Q: The target is a bacterial SCP2 domain-containing protein: MATIKEVMESLPGIFKPGKAKGWNRVILFDLGGEEPSKWTLTIQDGAASVEEGETTKPRLIITGNSEHIVQMFTGEVPPMKLVNSRKVKMKGPMMDSIAFSGLWDIPKKG

The starting binder is a nanobody, numbered sequentially along its chain: EVQLVESGGGLVQPGGSLRLSCAASGFTVSDVFMAWYRQAPGKGRELVAGIFRSGDTYYADSVKGRFTISRDNAKNTLYLQMNSLRPEDTAVYYCAASVRDRDNGRRVRPYWGQGTLVTVSS

Backbone model:
């Protein structure tokens, strides 16, 4: 099973750059659960990059347990199920949350 | 310098097979997340398959059961075995890797190859 570190570091590789051109944002993942951690995702100029650690003034904050974030980005659980059950929460402007949700090519586990 | 070079594309009939290769330099293929993407004419680039550092693999629904991602650490090469090919698999296929940026050691970012064309046509 992939770890939260492996999943977070894979995000630049599952990002849809064509949908975010001109959308420049810094997103904090504030994760609890089995492997608590903080991750800063930067989307700029149609590309994503990631660093472990916290940043000041993120535009969006995504919270949840690390195991649920792994399930979401590995395709084990549909993202809308995790969000609707409040296992994954997004804090920030609504238009930015909607834009963020459409940025990922999440493969389904075979 | 990180470099990815795809090869193995070509023309194949429906039902045929191809194996794509991605030779990597500047990093070790087993140390990072790697993936294959494809871009059909007039469409956006889409993820086809991924392999995590752990060896866990993931596939798009459209290719599951037909395509297999793998790597050869001795050759530092990523592969995509494509079986039971269909006309809708026609696309330029790209190798991608999430590699730590040498100029900013805290940042992991994507690197891309130039692509190899696969055409599936009778």
């Amino acid at each position: 099973m992939a770890t939260i570190k492996e999943v977070m570091e894979s995000l630049p590789g599952i990002f849809k750059p064509g949908k975010a051109k001109g959308w420049n944002r810094v997103i904090l993942f504030d994760l609890g659960g089995e492997e608590p951690s903080k991750w800063t995702l930067t989307i700029q100029d149609g590309a994503a990059s990631v660093e472990e650690g916290e940043t000041t003034k993120p535009r969006l904050i995504i919270t949840g347990n690390s195991e649920h974030i792994v399930q979401m980005f590995t395709g084990e659980v549909p993202p809308m199920k995790l969000v609707n059950s409040r296992k994954v929460k997004m804090k920030g402007p609504m238009m930015d949350s909607i834009a963020f949700s459409g940025l990922w090519d999440i493969p389904k586990k075979g | 310098e990180v470099q990815l070079v795809e090869s193995g594309g070509g023309l194949v009939q429906p039902g045929g097979s191809l194996r794509l290769s991605c030779a990597a330099s500047g990093f070790t293929v087993s140390d990072v997340f790697m993936a294959w993407y494809r871009q059909a004419p007039g469409k956006g680039r889409e993820l086809v398959a991924g392999i995590f550092r752990s060896g866990d693999t993931y596939y798009a629904d459209s290719v599951k059961g037909r395509f297999t991602i793998s790597r050869d650490n001795a050759k530092n090469t990523l592969y995509l075995q494509m079986n039971s090919l269909r006309p809708e698999d026609t696309a330029v296929y790209y190798c991608a890797a999430s590699v730590r940026d040498r100029d900013n050691g805290r940042r992991v970012r994507p690197y891309w190859g130039q692509g190899t064309l696969v055409t599936v046509s009778s």

A: The structures and binding effects that follow, however plausible, are computed rather than measured.

Q: Does Val108→Lys in the binder's CDR3 improve the fit to the target?

A: No, predicted binding worsens. Val108 rests against target Glu9 and shares a backbone hydrogen bond with target Val50, which lies in a strand. The lysine variant cannot be placed reliably on the target, so its contacts offer no explanation. The starting design remains the parent, the best so far and the base for the next swap.

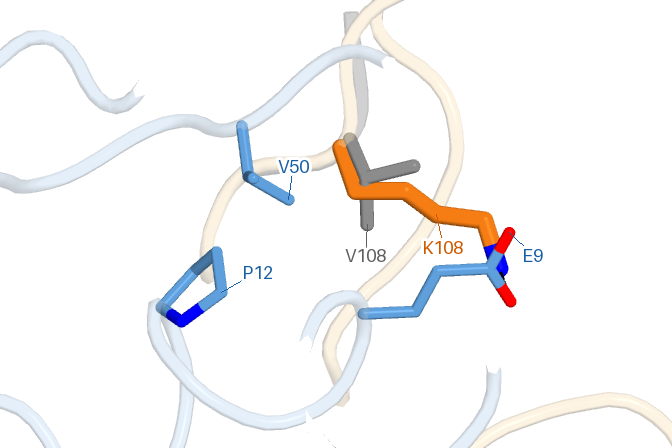
Val108→Lys beside target Glu9, Pro12 and Val50, with the old side chain gray, the new one orange and target residues blue. In every panel, a dashed line is a polar contact in that particular model; the text goes by what most predictions agree on, which may be fewer bonds.

Q: Does Tyr58→Arg in CDR2 favor or disfavor binding?

A: It favors binding in the prediction, and this variant becomes the parent. Tyr58 lies against target Thr74, Pro107 and Lys109, and arginine keeps the contacts with Thr74 and Pro107. No new bond appears in this model, so the contacts leave the gain unexplained.

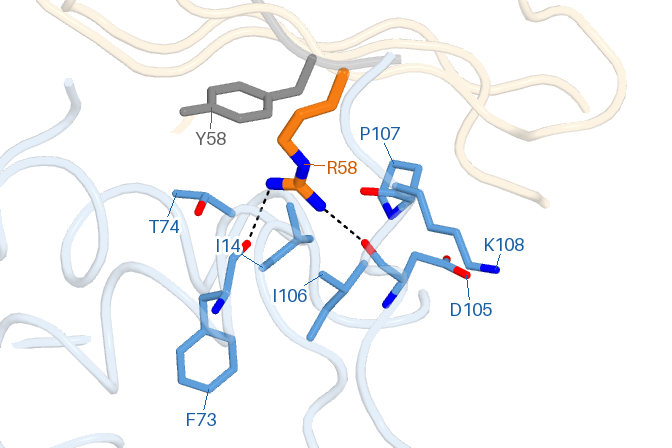
Tyr58→Arg with target residues including Thr74, Asp105, Pro107 and Lys108.

Q: Tell me if Arg109→Lys in CDR3 compromises binding.

A: No, predicted binding is about the same. Either side chain only grazes target Pro12, Ala48 and Ser49, so exchanging one positive residue for another probably alters little that the target meets. The parent keeps Arg109.

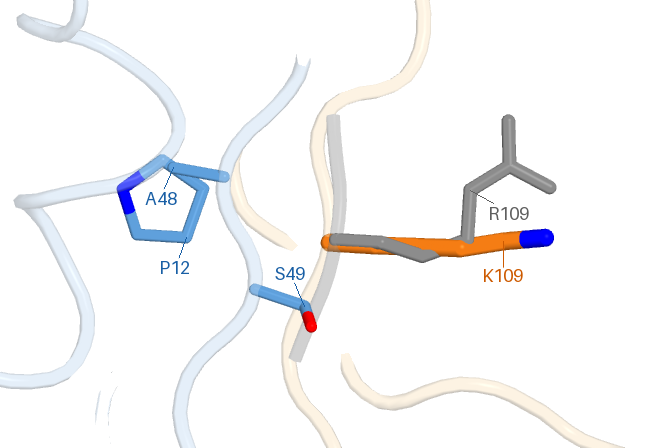
Arg109→Lys near target Pro12, Ala48 and Ser49.

Q: If Ser98→Ala were made in CDR3, would binding suffer?

A: No, it is predicted to improve greatly, and Ala98 is carried forward. The serine hydrogen-bonds to the backbone of target Gly13, whereas alanine gives up that bond and sits against target Pro12. A hydroxyl must shed water to enter an interface, and its hydrogen bond may not repay that cost here. A small nonpolar group seems to suit this stretch of helix better.

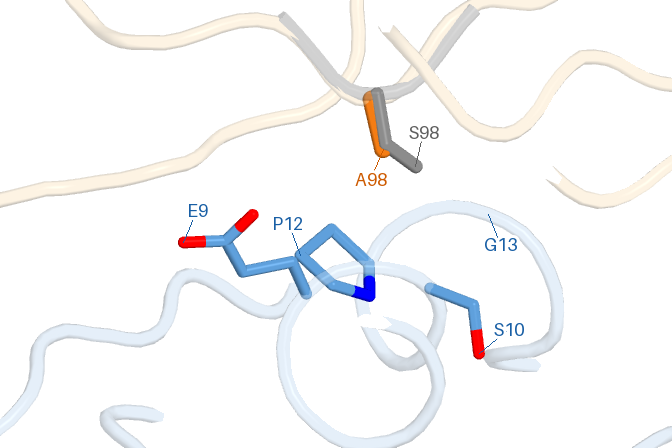
Ser98→Ala beside target Glu9, Ser10, Pro12 and Gly13.

Q: Is Val108→Arg in CDR3 expected to increase affinity?

A: No, a large decrease is expected, so Val108 stays. Arginine keeps valine's contact with target Glu9 and its backbone bond to target Val50, and even adds a salt bridge to Glu9. Elsewhere, though, binder Tyr37 loses its hydrogen bond to the backbone of target Phe15, and binder Arg106 stops packing against target Glu51. Since lysine also fares worse, a long, charged side chain may fit poorly where compact valine sits.

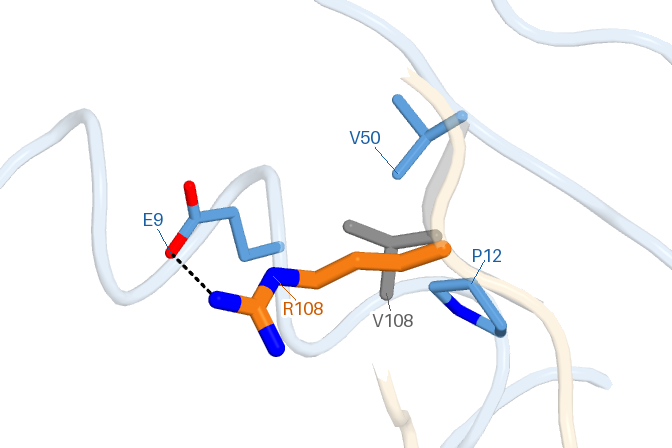
Val108→Arg beside target Glu9, Pro12 and Val50.

Q: Does Arg53→Pro in CDR2 make the interface more complementary?

A: Yes, modelled binding improves, and Pro53 joins the parent. Both residues touch target Glu6, and the differences arise elsewhere. Binder Phe52 gains contacts with target Ala2 and Glu6, and binder Ser54 gains a hydrogen bond to Glu6, although binder Ala98 loses its contact with target Pro12. Proline restricts the backbone, so it may hold the loop in a shape that presents its neighbors well.

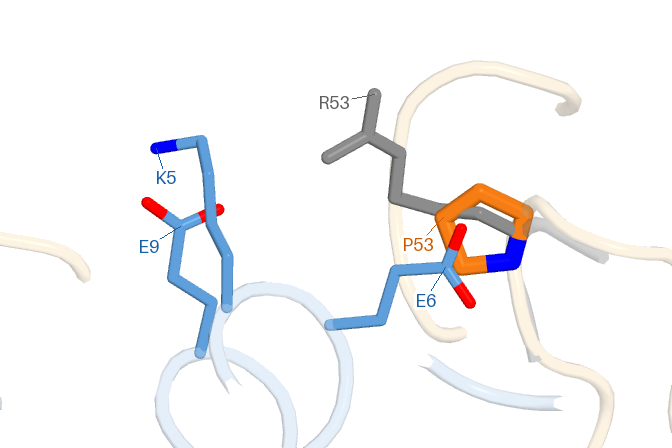
Arg53→Pro near target Lys5, Glu6 and Glu9.

Q: Would Arg58→Lys in CDR2 work for or against binding?

A: Strongly against, by the prediction, so the swap is dropped. In the current parent, Arg58 hydrogen-bonds to the backbone of target Thr74 and lies along Thr74, Pro107, Lys108 and Lys109. Lysine keeps that packing but trades the hydrogen bond for a salt bridge with target Glu76, while binder Ser54 loses its bond to target Glu6. Positive charge alone is apparently not enough at this position.

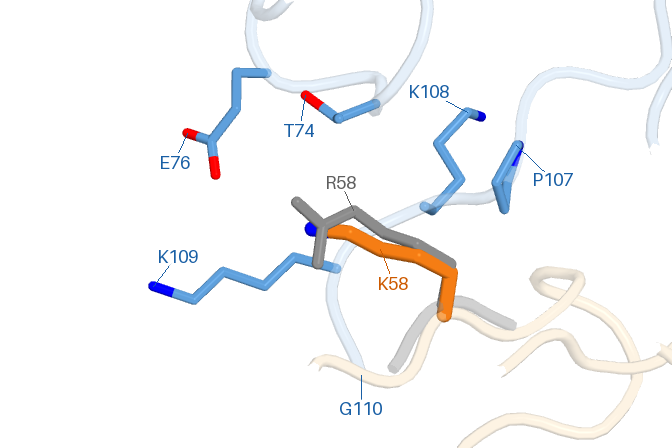
Arg58→Lys with target Thr74, Glu76 and Pro107 through Gly110.

Q: Does Arg58→Ser compromise binding?

A: Yes, predicted binding is badly compromised, and the parent stands. Of arginine's contacts, serine retains only the one with target Pro107. Neighboring binder Thr57 gains a backbone hydrogen bond with target Gly110, but this evidently does not compensate. Serine may be too small and polar to cover this patch.

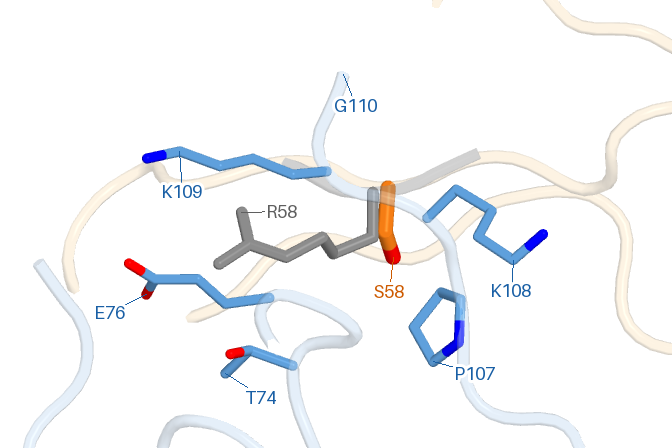
Arg58→Ser with target Thr74, Glu76 and Pro107 through Gly110.

Q: With Arg107→His in CDR3, would binding suffer?

A: Yes, it is predicted to suffer, so Arg107 is retained. Arginine leans on target Ser49, and histidine keeps that contact while adding a hydrogen bond to the same residue. These contacts do not account for the decline. One possibility is that a flexible, positive side chain suits a strand bearing target Glu51 better than a mostly neutral ring does.

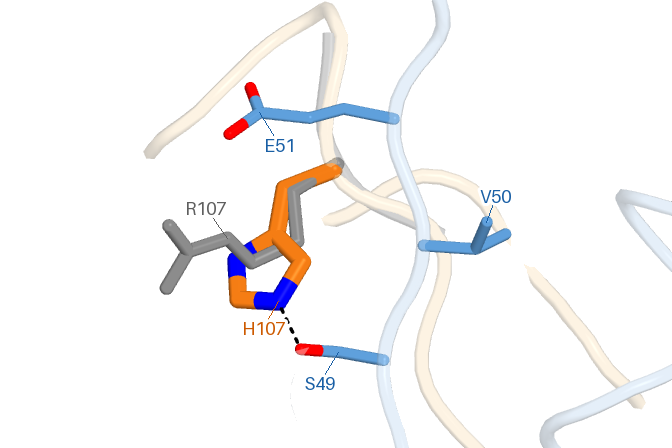
Arg107→His beside target Ser49, Val50 and Glu51.

Q: Should Thr57→Leu in CDR2 be expected to raise affinity?

A: No, little change is expected, and the parent keeps Thr57. Threonine only brushes target Lys109 and Gly110, and leucine is similarly peripheral, skimming those and Lys108. The larger hydrophobic group probably finds little to bury itself against. Binder Arg106 loses a hydrogen bond to the backbone of target Glu52, at no evident cost.

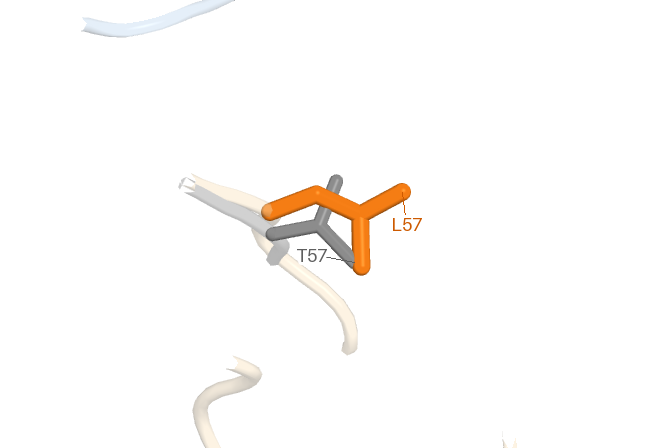
Thr57→Leu, with no target residue close enough to be drawn.

Q: Does Tyr59→Asp in CDR2 give a better match to the target?

A: No, computed binding is essentially unchanged, and Tyr59 stays. Aspartate preserves the backbone hydrogen bond with target Lys108 but lacks tyrosine's contact with target Gly110. The bond from binder Ser54 to target Glu6 also disappears. Position 59 seems to work mainly through its backbone, which would explain why such different side chains are tolerated.

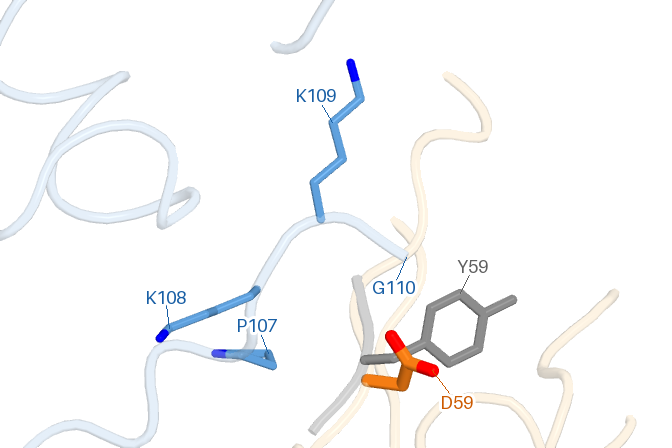
Tyr59→Asp alongside target Pro107, Lys108, Lys109 and Gly110.

Q: Comment on whether Arg58→Asn in CDR2 favors or disfavors binding.

A: It disfavors binding in the model and is not kept. Asparagine preserves the hydrogen bond to the backbone of target Thr74 and still meets Pro107 and Lys108, but no longer packs against Thr74 or Lys109. Binder Thr57 gains a backbone bond with target Gly110, and binder Arg107 gains contact with target Glu51. Keeping the Thr74 bond thus does not suffice, perhaps because asparagine is too short.

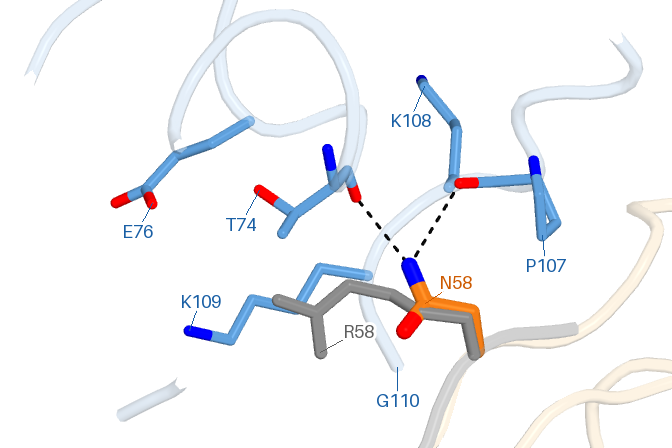
Arg58→Asn with target Thr74, Glu76 and Pro107 through Gly110.

Q: Tell me whether Phe52→Tyr in CDR2 weakens binding.

A: No, predicted binding is intact, though no better, so Phe52 remains. Phenylalanine nestles against target Ala2, Glu6, Val7 and Ser10, and tyrosine keeps all of these except Glu6. The aromatic ring they share probably does the work against this helix, with the hydroxyl adding no bond.

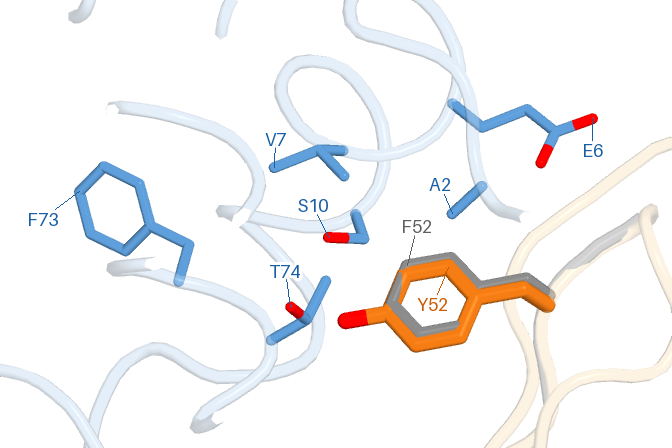
Phe52→Tyr with target residues including Ala2, Glu6, Val7 and Ser10.

Q: If Arg58→Met were made in CDR2, would binding decline?

A: No, it is predicted to hold steady, and the parent keeps Arg58. Methionine touches only target Pro107 and lacks the bond to Thr74. Binder Asp56, Tyr59 and Lys64 also lose hydrogen bonds to the target backbone at Met1, Lys108 and Lys109, respectively. The contacts do not explain why so many losses are tolerated, but the result suggests that neither positive charge nor the Thr74 bond is essential.

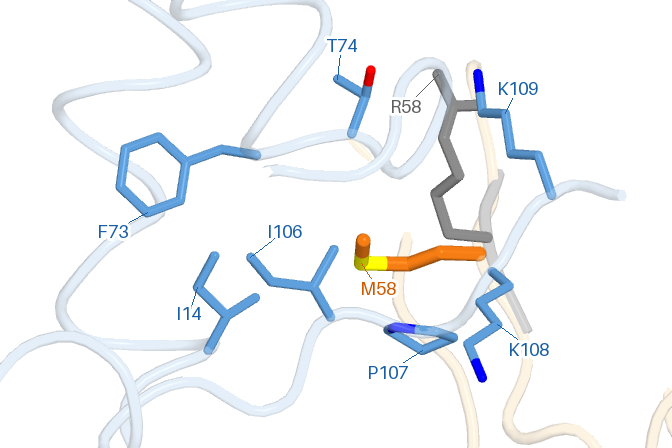
Arg58→Met with target residues including Ile14, Phe73, Thr74 and Pro107.

Q: Is higher affinity expected from Ser54→His in CDR2?

A: No, it is expected to stay about level, so Ser54 is retained. Histidine hydrogen-bonds to target Glu6 as serine does, adds a bond to the backbone of target Ala2, and presses against Met1, Ala2 and Glu6. Meanwhile, binder Phe52 loses contact with target Ala2 and Glu6, and binder Asp56 loses its bond to the backbone of target Met1. The gains and losses plausibly cancel.

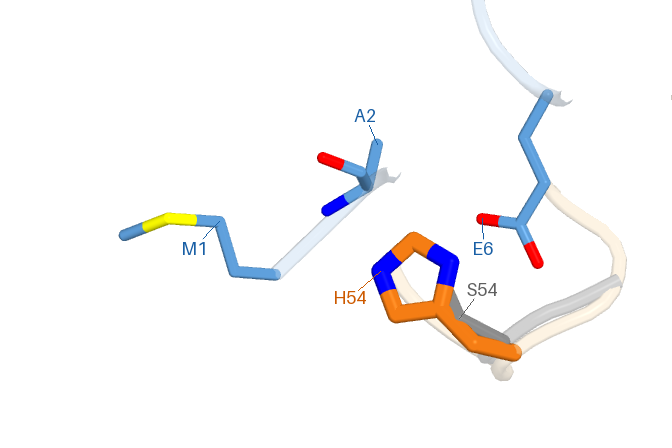
Ser54→His beside target Met1, Ala2 and Glu6.

Q: Does Arg107→Lys in CDR3 improve complementarity?

A: No, predicted binding is much the same, and the parent is unchanged. Lysine rests on target Ser49 just as arginine does. Set beside the histidine variant, this fits a preference for a long, positive side chain, though it does not separate length from charge.

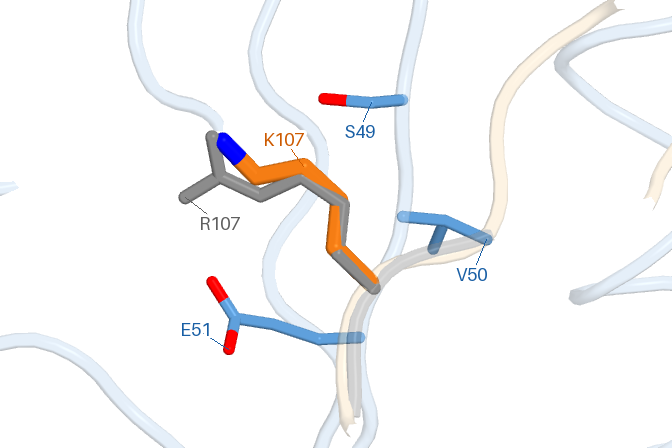
Arg107→Lys beside target Ser49, Val50 and Glu51.

Q: Which design comes out best overall?

A: The one carrying Tyr58→Arg, Ser98→Ala and Arg53→Pro. It is predicted to bind far better than the start, and its interface is modelled with confidence.

Its sequence is: EVQLVESGGGLVQPGGSLRLSCAASGFTVSDVFMAWYRQAPGKGRELVAGIFPSGDTRYADSVKGRFTISRDNAKNTLYLQMNSLRPEDTAVYYCAAAVRDRDNGRRVRPYWGQGTLVTVSS

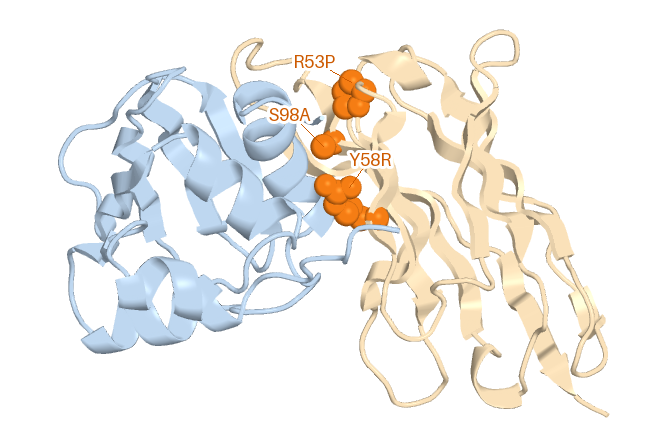
The whole final complex, with the target pale blue, the binder pale orange and binder Pro53, Arg58 and Ala98 side chains as orange spheres.

Q: What does this target want from a binder?

A: Along the target helix running from Lys5 to Ile14, the predictions favor compact, nonpolar side chains in CDR3: alanine at binder position 98 and valine at 108. In CDR2 they favor proline at 53, flanked by an aromatic ring at 52 and a residue at 54 that can hydrogen-bond to target Glu6. Near target Thr74 and Pro107, arginine or methionine does best at binder position 58, although lysine's poor showing means length alone is no guide. Against target Ser49, binder position 107 takes arginine or lysine.

The final model also places binder Phe33 and Tyr37 around target Gly13, and forms salt bridges from binder Arg100, Arg106 and Asp61 to target Glu9, Glu51 and Lys108, respectively. No variant tests those binder positions. The swaps at binder positions 57, 59 and 109 make little predicted difference.

The predictions disfavor long, positive side chains at binder position 108, serine at 98, histidine at 107, and lysine, serine, asparagine or tyrosine at 58. They also caution against choosing a swap just because it adds a salt bridge or hydrogen bond, since several variants gain one and still fare worse.